Designing a minibinder for a Vibrio type III secretion protein

The starting design is a 64-residue minibinder with two helices joined by a loop: DDDDDDELILRELFKKLIKLDKEMFSGDGGFNADDPEDFKAFEKLFDYYMKLVKKYRKRKKKRR

Its target is a type III secretion protein from Vibrio, possibly a single domain of it: MTIEHDAVWLTFWYTPWRNMDASWLAELTEYHDLIATSQCLDAMTPQGLRAKLALNSSHAPSPDNTLISWLQVDEHQRQRACYLASEIAQRGSANERLSPSDTEWCRHIAKALRPNVWLPAEMMSNHQDILGLWLLKQWVAEDIWQRLRLWLPYSQIGKLNQLADATLPELRIQPLWHSILWRINSSPQA

This is the structural model for those sequences.
Amino acid sequence: MTIEHDAVWLTFWYTPWRNMDASWLAELTEYHDLIATSQCLDAMTPQGLRAKLALNSSHAPSPDNTLISWLQVDEHQRQRACYLASEIAQRGSANERLSPSDTEWCRHIAKALRPNVWLPAEMMSNHQDILGLWLLKQWVAEDIWQRLRLWLPYSQIGKLNQLADATLPELRIQPLWHSILWRINSSPQA
Amino acid sequence: DDDDDDELILRELFKKLIKLDKEMFSGDGGFNADDPEDFKAFEKLFDYYMKLVKKYRKRKKKRR
Repeated sequence: MTIEHDAVWLTFWYTPWRNMDASWLAELTEYHDLIATSQCLDAMTPQGLRAKLALNSSHAPSPDNTLISWLQVDEHQRQRACYLASEIAQRGSANERLSPSDTEWCRHIAKALRPNVWLPAEMMSNHQDILGLWLLKQWVAEDIWQRLRLWLPYSQIGKLNQLADATLPELRIQPLWHSILWRINSSPQA
Repeated sequence: DDDDDDELILRELFKKLIKLDKEMFSGDGGFNADDPEDFKAFEKLFDYYMKLVKKYRKRKKKRR
């Protein structure tokens, strides 16, 4: 692990609100003014923030290199990662958001992973707009998800909470995200 | 070299923070540091660590 990987991991685990999506700020402070919201957050203790964000107390697990890669890419690449996951899982669900090269890559990965065999039918037809985020939630442990959801728009988390979780095969979900982060890091197009 | 010393210090601080985390969460209770002195010690060490990380990041940018 590099020094930067260690710092990213500790920040994610102990102070996850430092990278939180702005849509969560209204939930913490009831303010929509960015300056007043920032001052309110600065005045709160870490314990108060953890309680307000409903973060469970738990040990920091060993860092997962694929998760750290996801945390280190910029917002556009994180969105691309979720679109790649969606397009692999359901052909045509995100192709207008992806380059033709990414779309073709997704078809090759889908042939290897065969997501139509192991994904719930409900997710294949009814919830394409959040399919990638739903797959992200199924990939990570619950205590990781409680921190990771803060990086996502609050309204999308609301939609996601209405969906049932599924026990997906480790031999499918792990290679899915490993392949995606490999693609993003090896082909970091604009 | 100063870079090697900085990296060694940061790696040792990371190990110490993880060790304190495990000690604070020992047993099945999760985060229940009943000793305020231990909780404050963790927070001081974490703040110091993050200050050094900020300096480390600035030095890496200057070398580019």

Both binder helices lie against a helical stretch of the target, from I3 through L10 to Y14. Binder D21 and the connecting loop reach a target loop at S57 to A60. All structures and binding effects here are inferred by computation, not measured. Each trial mutates the working design, meaning the best binder so far.

1. Problem: What does M24Q/D28M/F46Y do? Binder F46, on helix 2, rests against target L10, Y14 and T15, while M24 and D28 make no lasting contact. Solution: It is expected to help and becomes the working design. Y46 keeps the packing and adds a hydrogen bond to target T15, and M28 meets target S57 through packing and a backbone hydrogen bond. Either could explain the gain.

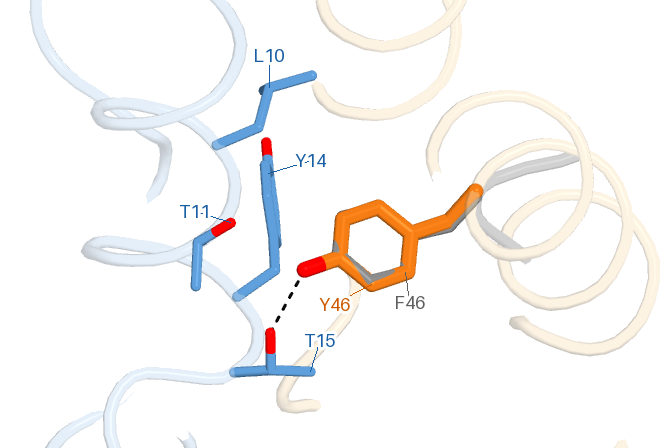
F46Y beside target L10, T11, Y14 and T15, with the old side chain gray, the new one orange and target residues blue. Only one of the repeated predictions is pictured each time, with dashes for its possible hydrogen bonds; only those that persist from model to model count as bonds in the text.

2. Problem: How does F14R/S26T/N32E/D35L fare? Binder F14, on helix 1, touches target D6 and L10, and the loop residues graze target H59, S57 and Q47, respectively. Solution: Predicted binding is about the same, so the working design stays. R14 keeps those contacts and forms a salt bridge with target D6, which perhaps only repays the cost of taking charges out of water.

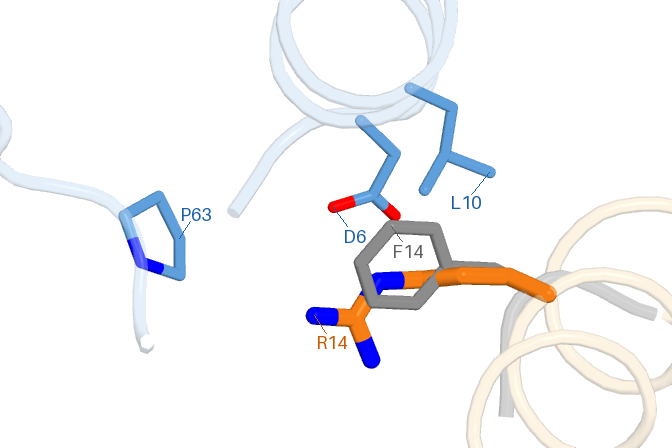
F14R with target D6, L10 and P63.

3. Problem: What follows from R11M/I18L/F31W/Y49R? Binder R11 and Y49 hydrogen-bond to the target backbone at M1 and A7, respectively. F31 touches target Y14, which I18 only brushes. Solution: This is a far poorer predicted binder, with no reliable placement. Putting a charge where Y49 covered target A7 and L10 may contribute.

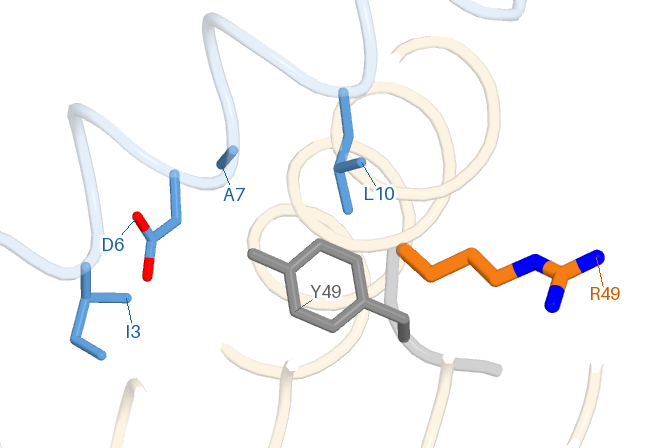
Y49R overlaid on the working design's pose, near target I3, D6, A7 and L10.

4. Problem: What is the effect of L10M/F31Y/F42W/Y46N? Binder L10 touches target I3, while F31, F42 and Y46 gather around target Y14. Solution: It is expected to hurt greatly, and the binder's position becomes uncertain. Asparagine is probably too small and polar to replace the ring of Y46, and tryptophan may crowd the site.

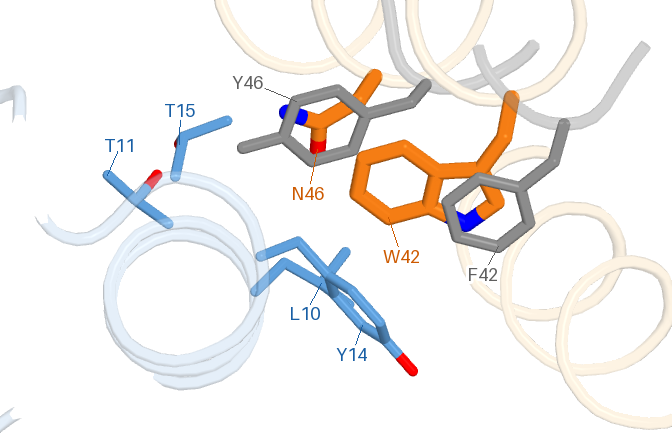
Y46N and F42W with target L10, T11, Y14 and T15.

5. Problem: How does D21E/F31Y/Y46F compare? Binder D21 hydrogen-bonds to target Y14, H59 and the A60 backbone, F31 touches target Y14, and Y46 bonds to target T15. Solution: A far poorer predicted binder results, without a dependable pose. The hydroxyl that reached target T15 is gone, and the longer glutamate may overshoot aspartate's partners.

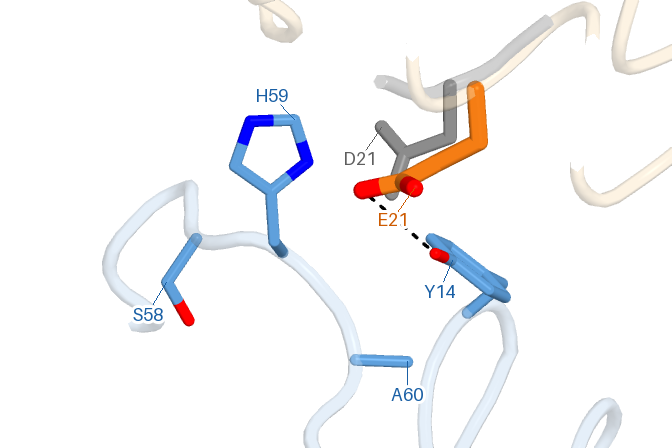
D21E with target Y14, S58, H59 and A60.

6. Problem: What happens with R11W/I18F/D34E? Binder R11 lies along target M1 to I3, I18 skims target L10, Y14 and A60, and D34 has a backbone hydrogen bond with target Q47. Solution: The set is expected to hurt badly. No trustworthy complex emerges, so crowding by the new rings on helix 1 is only a possible cause.

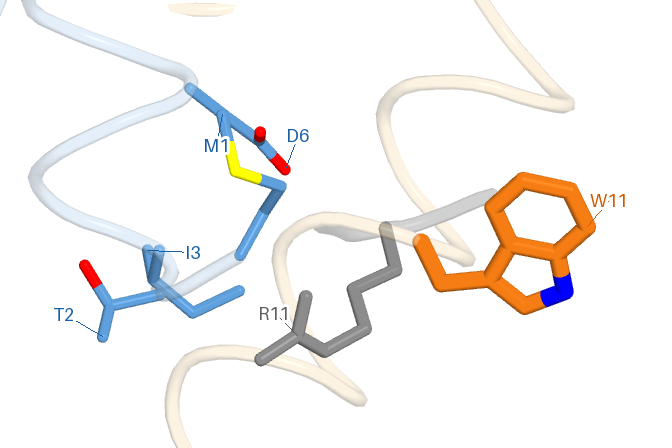
R11W overlaid on the working design's pose, near target M1, T2, I3 and D6.

7. Problem: What does F25N/M28Q/F42L do? Binder F25 and M28 make backbone hydrogen bonds with target H59 and S57, respectively, and F42 leans on target Y14. Solution: It gives a much poorer predicted binder that cannot be placed reliably. Lost hydrophobic surface might matter, but the contacts single out no cause.

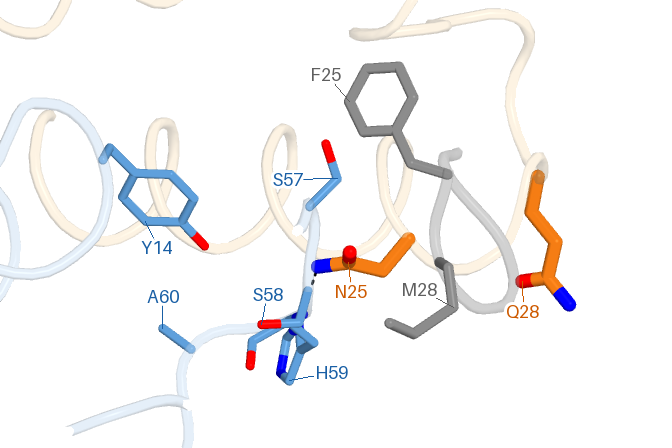
F25N and M28Q with target Y14 and S57 to A60.

8. Problem: How does D21S/F31D/A33P fare? Binder D21 links target Y14, H59 and A60, F31 touches target Y14, and A33 grazes target Q47 and S57. Solution: It is expected to hurt. S21 keeps only the hydrogen bond to target Y14, while D31 and P33 hold no contact. Short, neutral serine probably cannot span the same site.

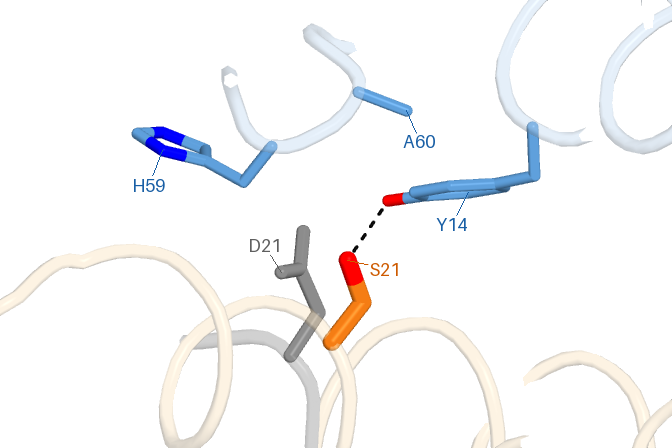
D21S with target Y14, H59 and A60.

9. Problem: What comes of F14Y/F25Y/F42A/D47F? Binder F14 touches target D6 and L10, F25 has a backbone bond with target H59, F42 meets target Y14, and D47 has no regular partner. Solution: This better predicted binder becomes the working design. Binder Y14 also reaches target W9, F47 covers target T15 and P46, and A42 still touches target Y14. The pose shifts, bringing L17 onto target L10 and Y14, while D21 loses target Y14 and Y25 disengages. Broader hydrophobic packing may explain the gain, though no mutation is tested alone.

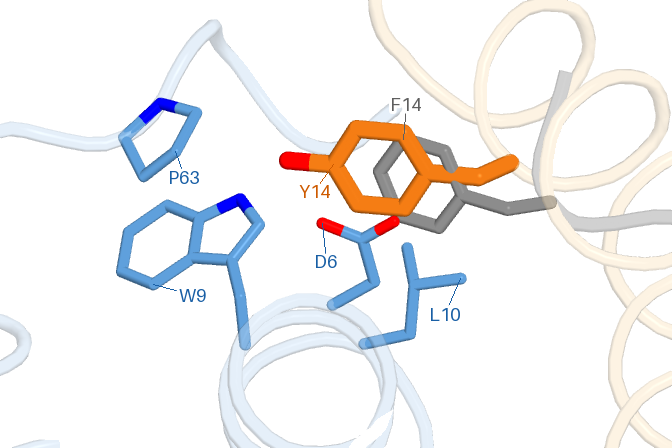
F14Y with target D6, W9, L10 and P63.

10. Problem: What is the effect of E7K/L17A/F47M/R57Y? Binder E7 touches target I3, L17 covers target L10 and Y14, F47 covers target T15 and P46, and R57 forms a salt bridge with target E4. Solution: It is expected to hurt severely. K7 and Y57 touch target I3, but the salt bridge is gone, and A17 and M47 scarcely reach the target. These losses probably add up.

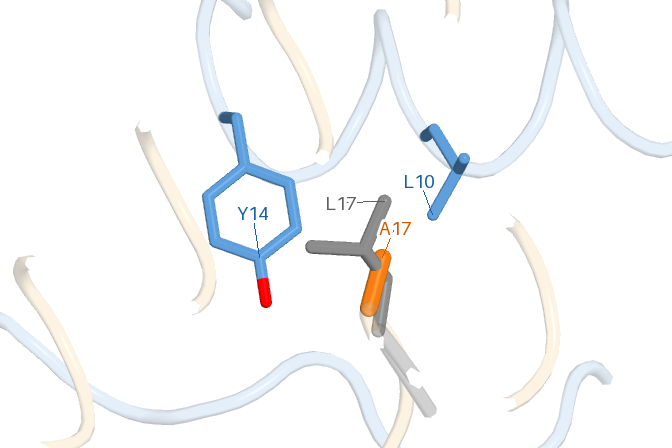
L17A with target L10 and Y14.

11. Problem: How does L17T/A33Q/F39M compare? Binder L17 sits on target L10 and Y14, A33 on target H59, and F39, in helix 2, among target Y14, R50, S57 and S58. Solution: The variant is a poorer predicted binder. Q33 still meets target H59, but neither T17 nor M39 packs against target Y14, and M39 also loses target R50. Thinner cover around that tyrosine is a likely reason.

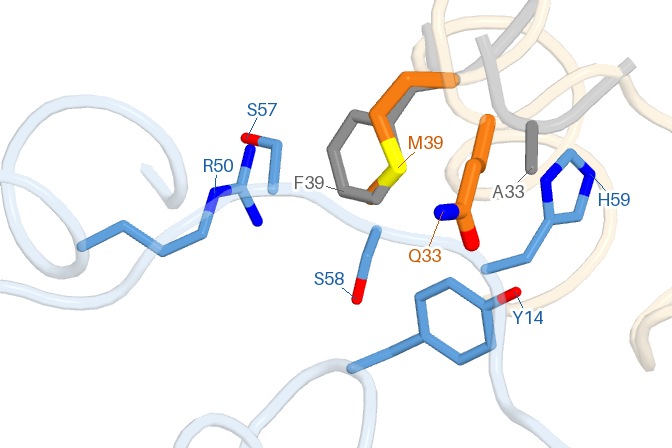
F39M and A33Q with target Y14, R50 and S57 to H59.

12. Problem: What happens with E7P/F39Y/F47R? Binder E7 touches target I3, F39 nestles by target Y14 and R50, and F47 lies over target T15 and P46. Solution: The mutations are expected to hurt greatly and leave no convincing pose. Proline may disturb helix 1, the added hydroxyl may not fit, and arginine may pack less well than a ring.

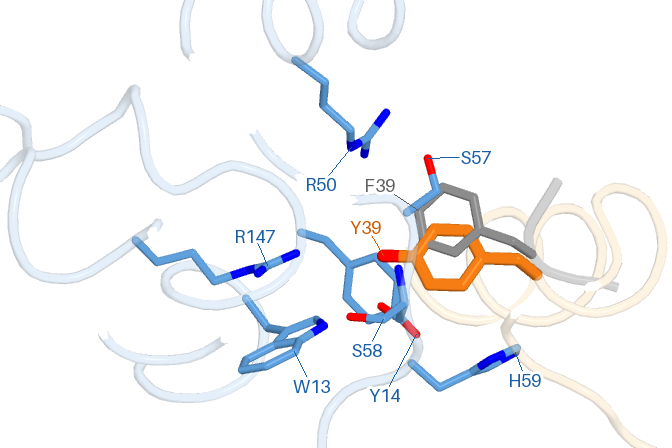
F39Y overlaid on the working design's pose, near target W13, Y14, R50, S57 to H59 and R147.

13. Problem: What does I18R/M28E/N32G do? Binder I18 now rests on target P61 and S62, M28 has no stable contact, and N32 brushes target H59. Solution: It is expected to help and is carried forward as the working design. R18 hydrogen-bonds to the target backbone at A60 and P61, and D21 regains its bond to target Y14, although binder Y14 loses target W9. E28 stays free and G32 skims the target loop. Arginine's reach toward backbone carbonyls may be responsible, as may glycine's flexibility.

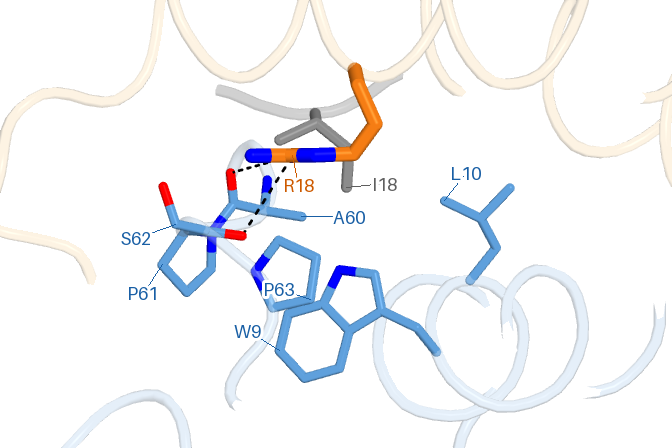
I18R with target W9, L10 and A60 to P63.

14. Problem: What follows from E7L/G29N/G32M/F39L? Binder F39 contacts target Y14, R50, S57 and S58, while E7, G29 and G32 graze target I3, D143 and N56 to S58, respectively. Solution: The result is a poorer predicted binder. L7 settles on target I3, but L39 trades target Y14 and R50 for H59. R18 loses its bond to target A60, and D21 its bond to target Y14. As in trial 11, position 39 seems to need phenylalanine's broad ring.

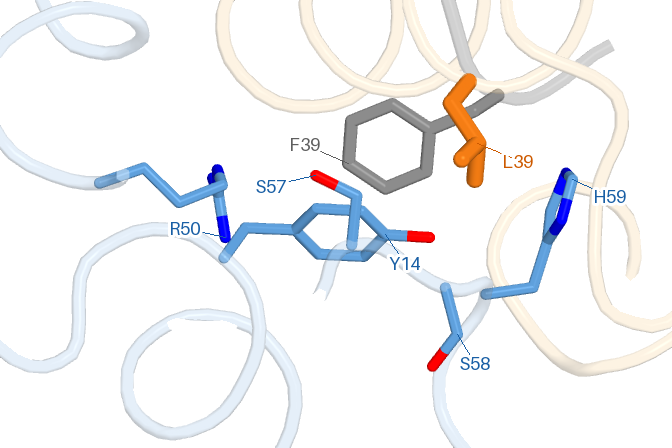
F39L with target Y14, R50 and S57 to H59.

15. Problem: How does Y14F/R18M/Q24G/A33P fare? Binder Y14 touches target D6 and L10, and Q24 touches target H59. R18 bonds to the target backbone at A60 and P61, as A33 does at S57. Solution: It is expected to hurt. F14 and M18 reach target W9, but those backbone bonds vanish and D21 loses bonds to target Y14 and A60. Neither methionine's side chain nor proline's backbone can donate a hydrogen bond, which may account for the decline.

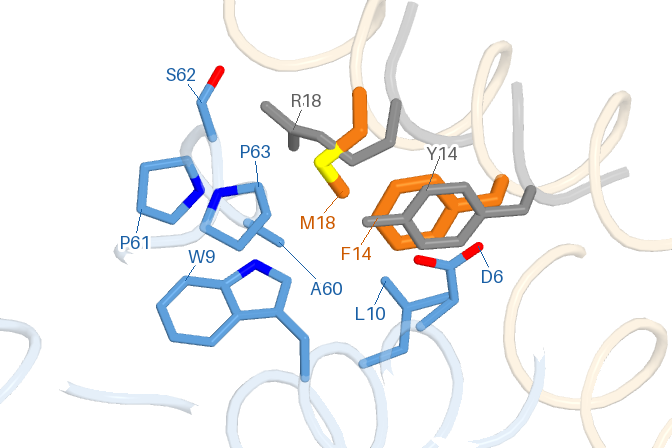
R18M and Y14F with target D6, W9, L10 and A60 to P63.

16. Problem: What comes of R11H/L17P/G29F/E43K? Binder R11 bonds to the target M1 backbone, L17 covers target L10 and Y14, G29 skims target D143, and E43 forms a salt bridge with target R50. Solution: This is a far poorer predicted binder, with no settled placement. Proline could kink helix 1, lysine could repel target R50, and phenylalanine could crowd the loop.

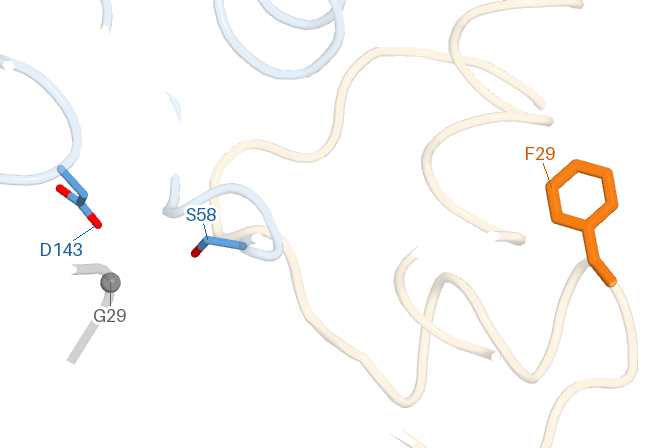
G29F overlaid on the working design's pose, near target S58 and D143.

17. Problem: What is the effect of R11Q/D21G/F31R/R57L? Binder R11 meets target M1 and I3, D21 bonds to target Y14, H59 and A60, F31 brushes target N56, and R57 pairs with target E4. Solution: The combination is expected to hurt. Q11 and R31 make no lasting contact, G21 hardly reaches the target loop, and L57 touches target E4 without a salt bridge. The lost polar bonds probably outweigh a new one from R18 to target S62.

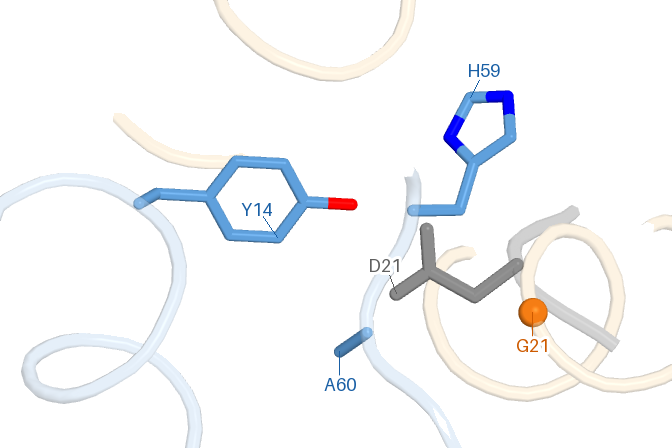
D21G with target Y14, H59 and A60.

18. Problem: How does E7R/Y14R/Y25W/G30Y compare? Binder E7 grazes target I3, and binder Y14 touches target D6 and L10. Y25 lies on target A60 and P61 and bonds to target D143, while G30 has a backbone bond with target N56. Solution: It is a much poorer predicted binder, and its pose is unresolved. Arginine at position 14 appears tolerated in trial 2, so the bulkier loop residues are plausible causes.

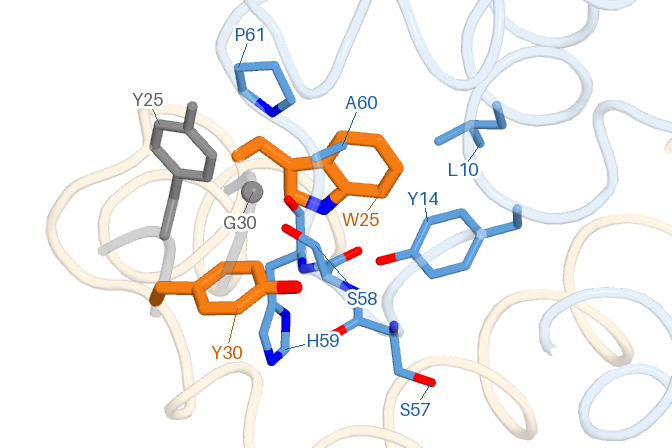
Y25W and G30Y overlaid on the working design's pose, near target L10, Y14 and S57 to P61.

The best design is that of trial 13, which also inherits the mutations of trials 1 and 9. It is a far better predicted binder than the start, with a confidently modelled interface: DDDDDDELILRELYKKLRKLDKEQYSGEGGFGADDPEDFKAAEKLYFYYMKLVKKYRKRKKKRR

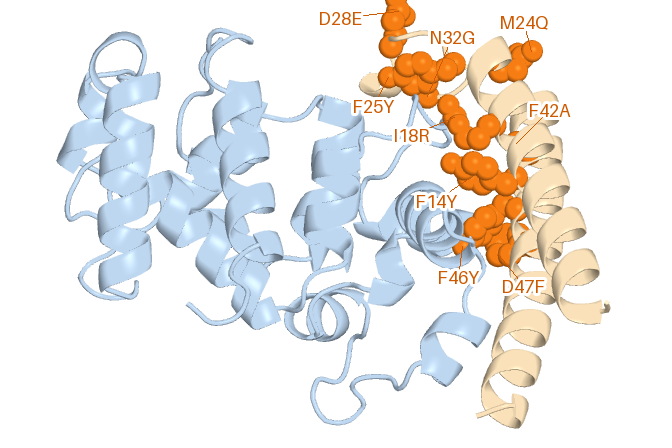
The final complex, with the target pale blue, the binder pale orange and side chains that differ from the start as orange spheres.

The predictions favor hydrophobic cover around target L10, Y14 and T15, supplied by binder L17, F39, Y46, F47 and Y49, with Y46 also hydrogen-bonding to target T15. Tyrosine fits at binder position 14, and alanine suffices at 42. Along the target loop they favor hydrogen bonding, from a short aspartate at binder position 21, a long arginine at 18, and the backbone at G30 and A33. Binder Y25 adds a bond to target D143. Around this core, binder R11 holds the target M1 backbone, while E43 and R57 pair with target R50 and E4.

They disfavor replacing binder D21 or F39, shrinking L17 or Y46, breaking the salt bridges, adding bulk at the loop glycines, and placing proline in helix 1 or at position 33. Because every trial combines mutations, each of these preferences remains an inference.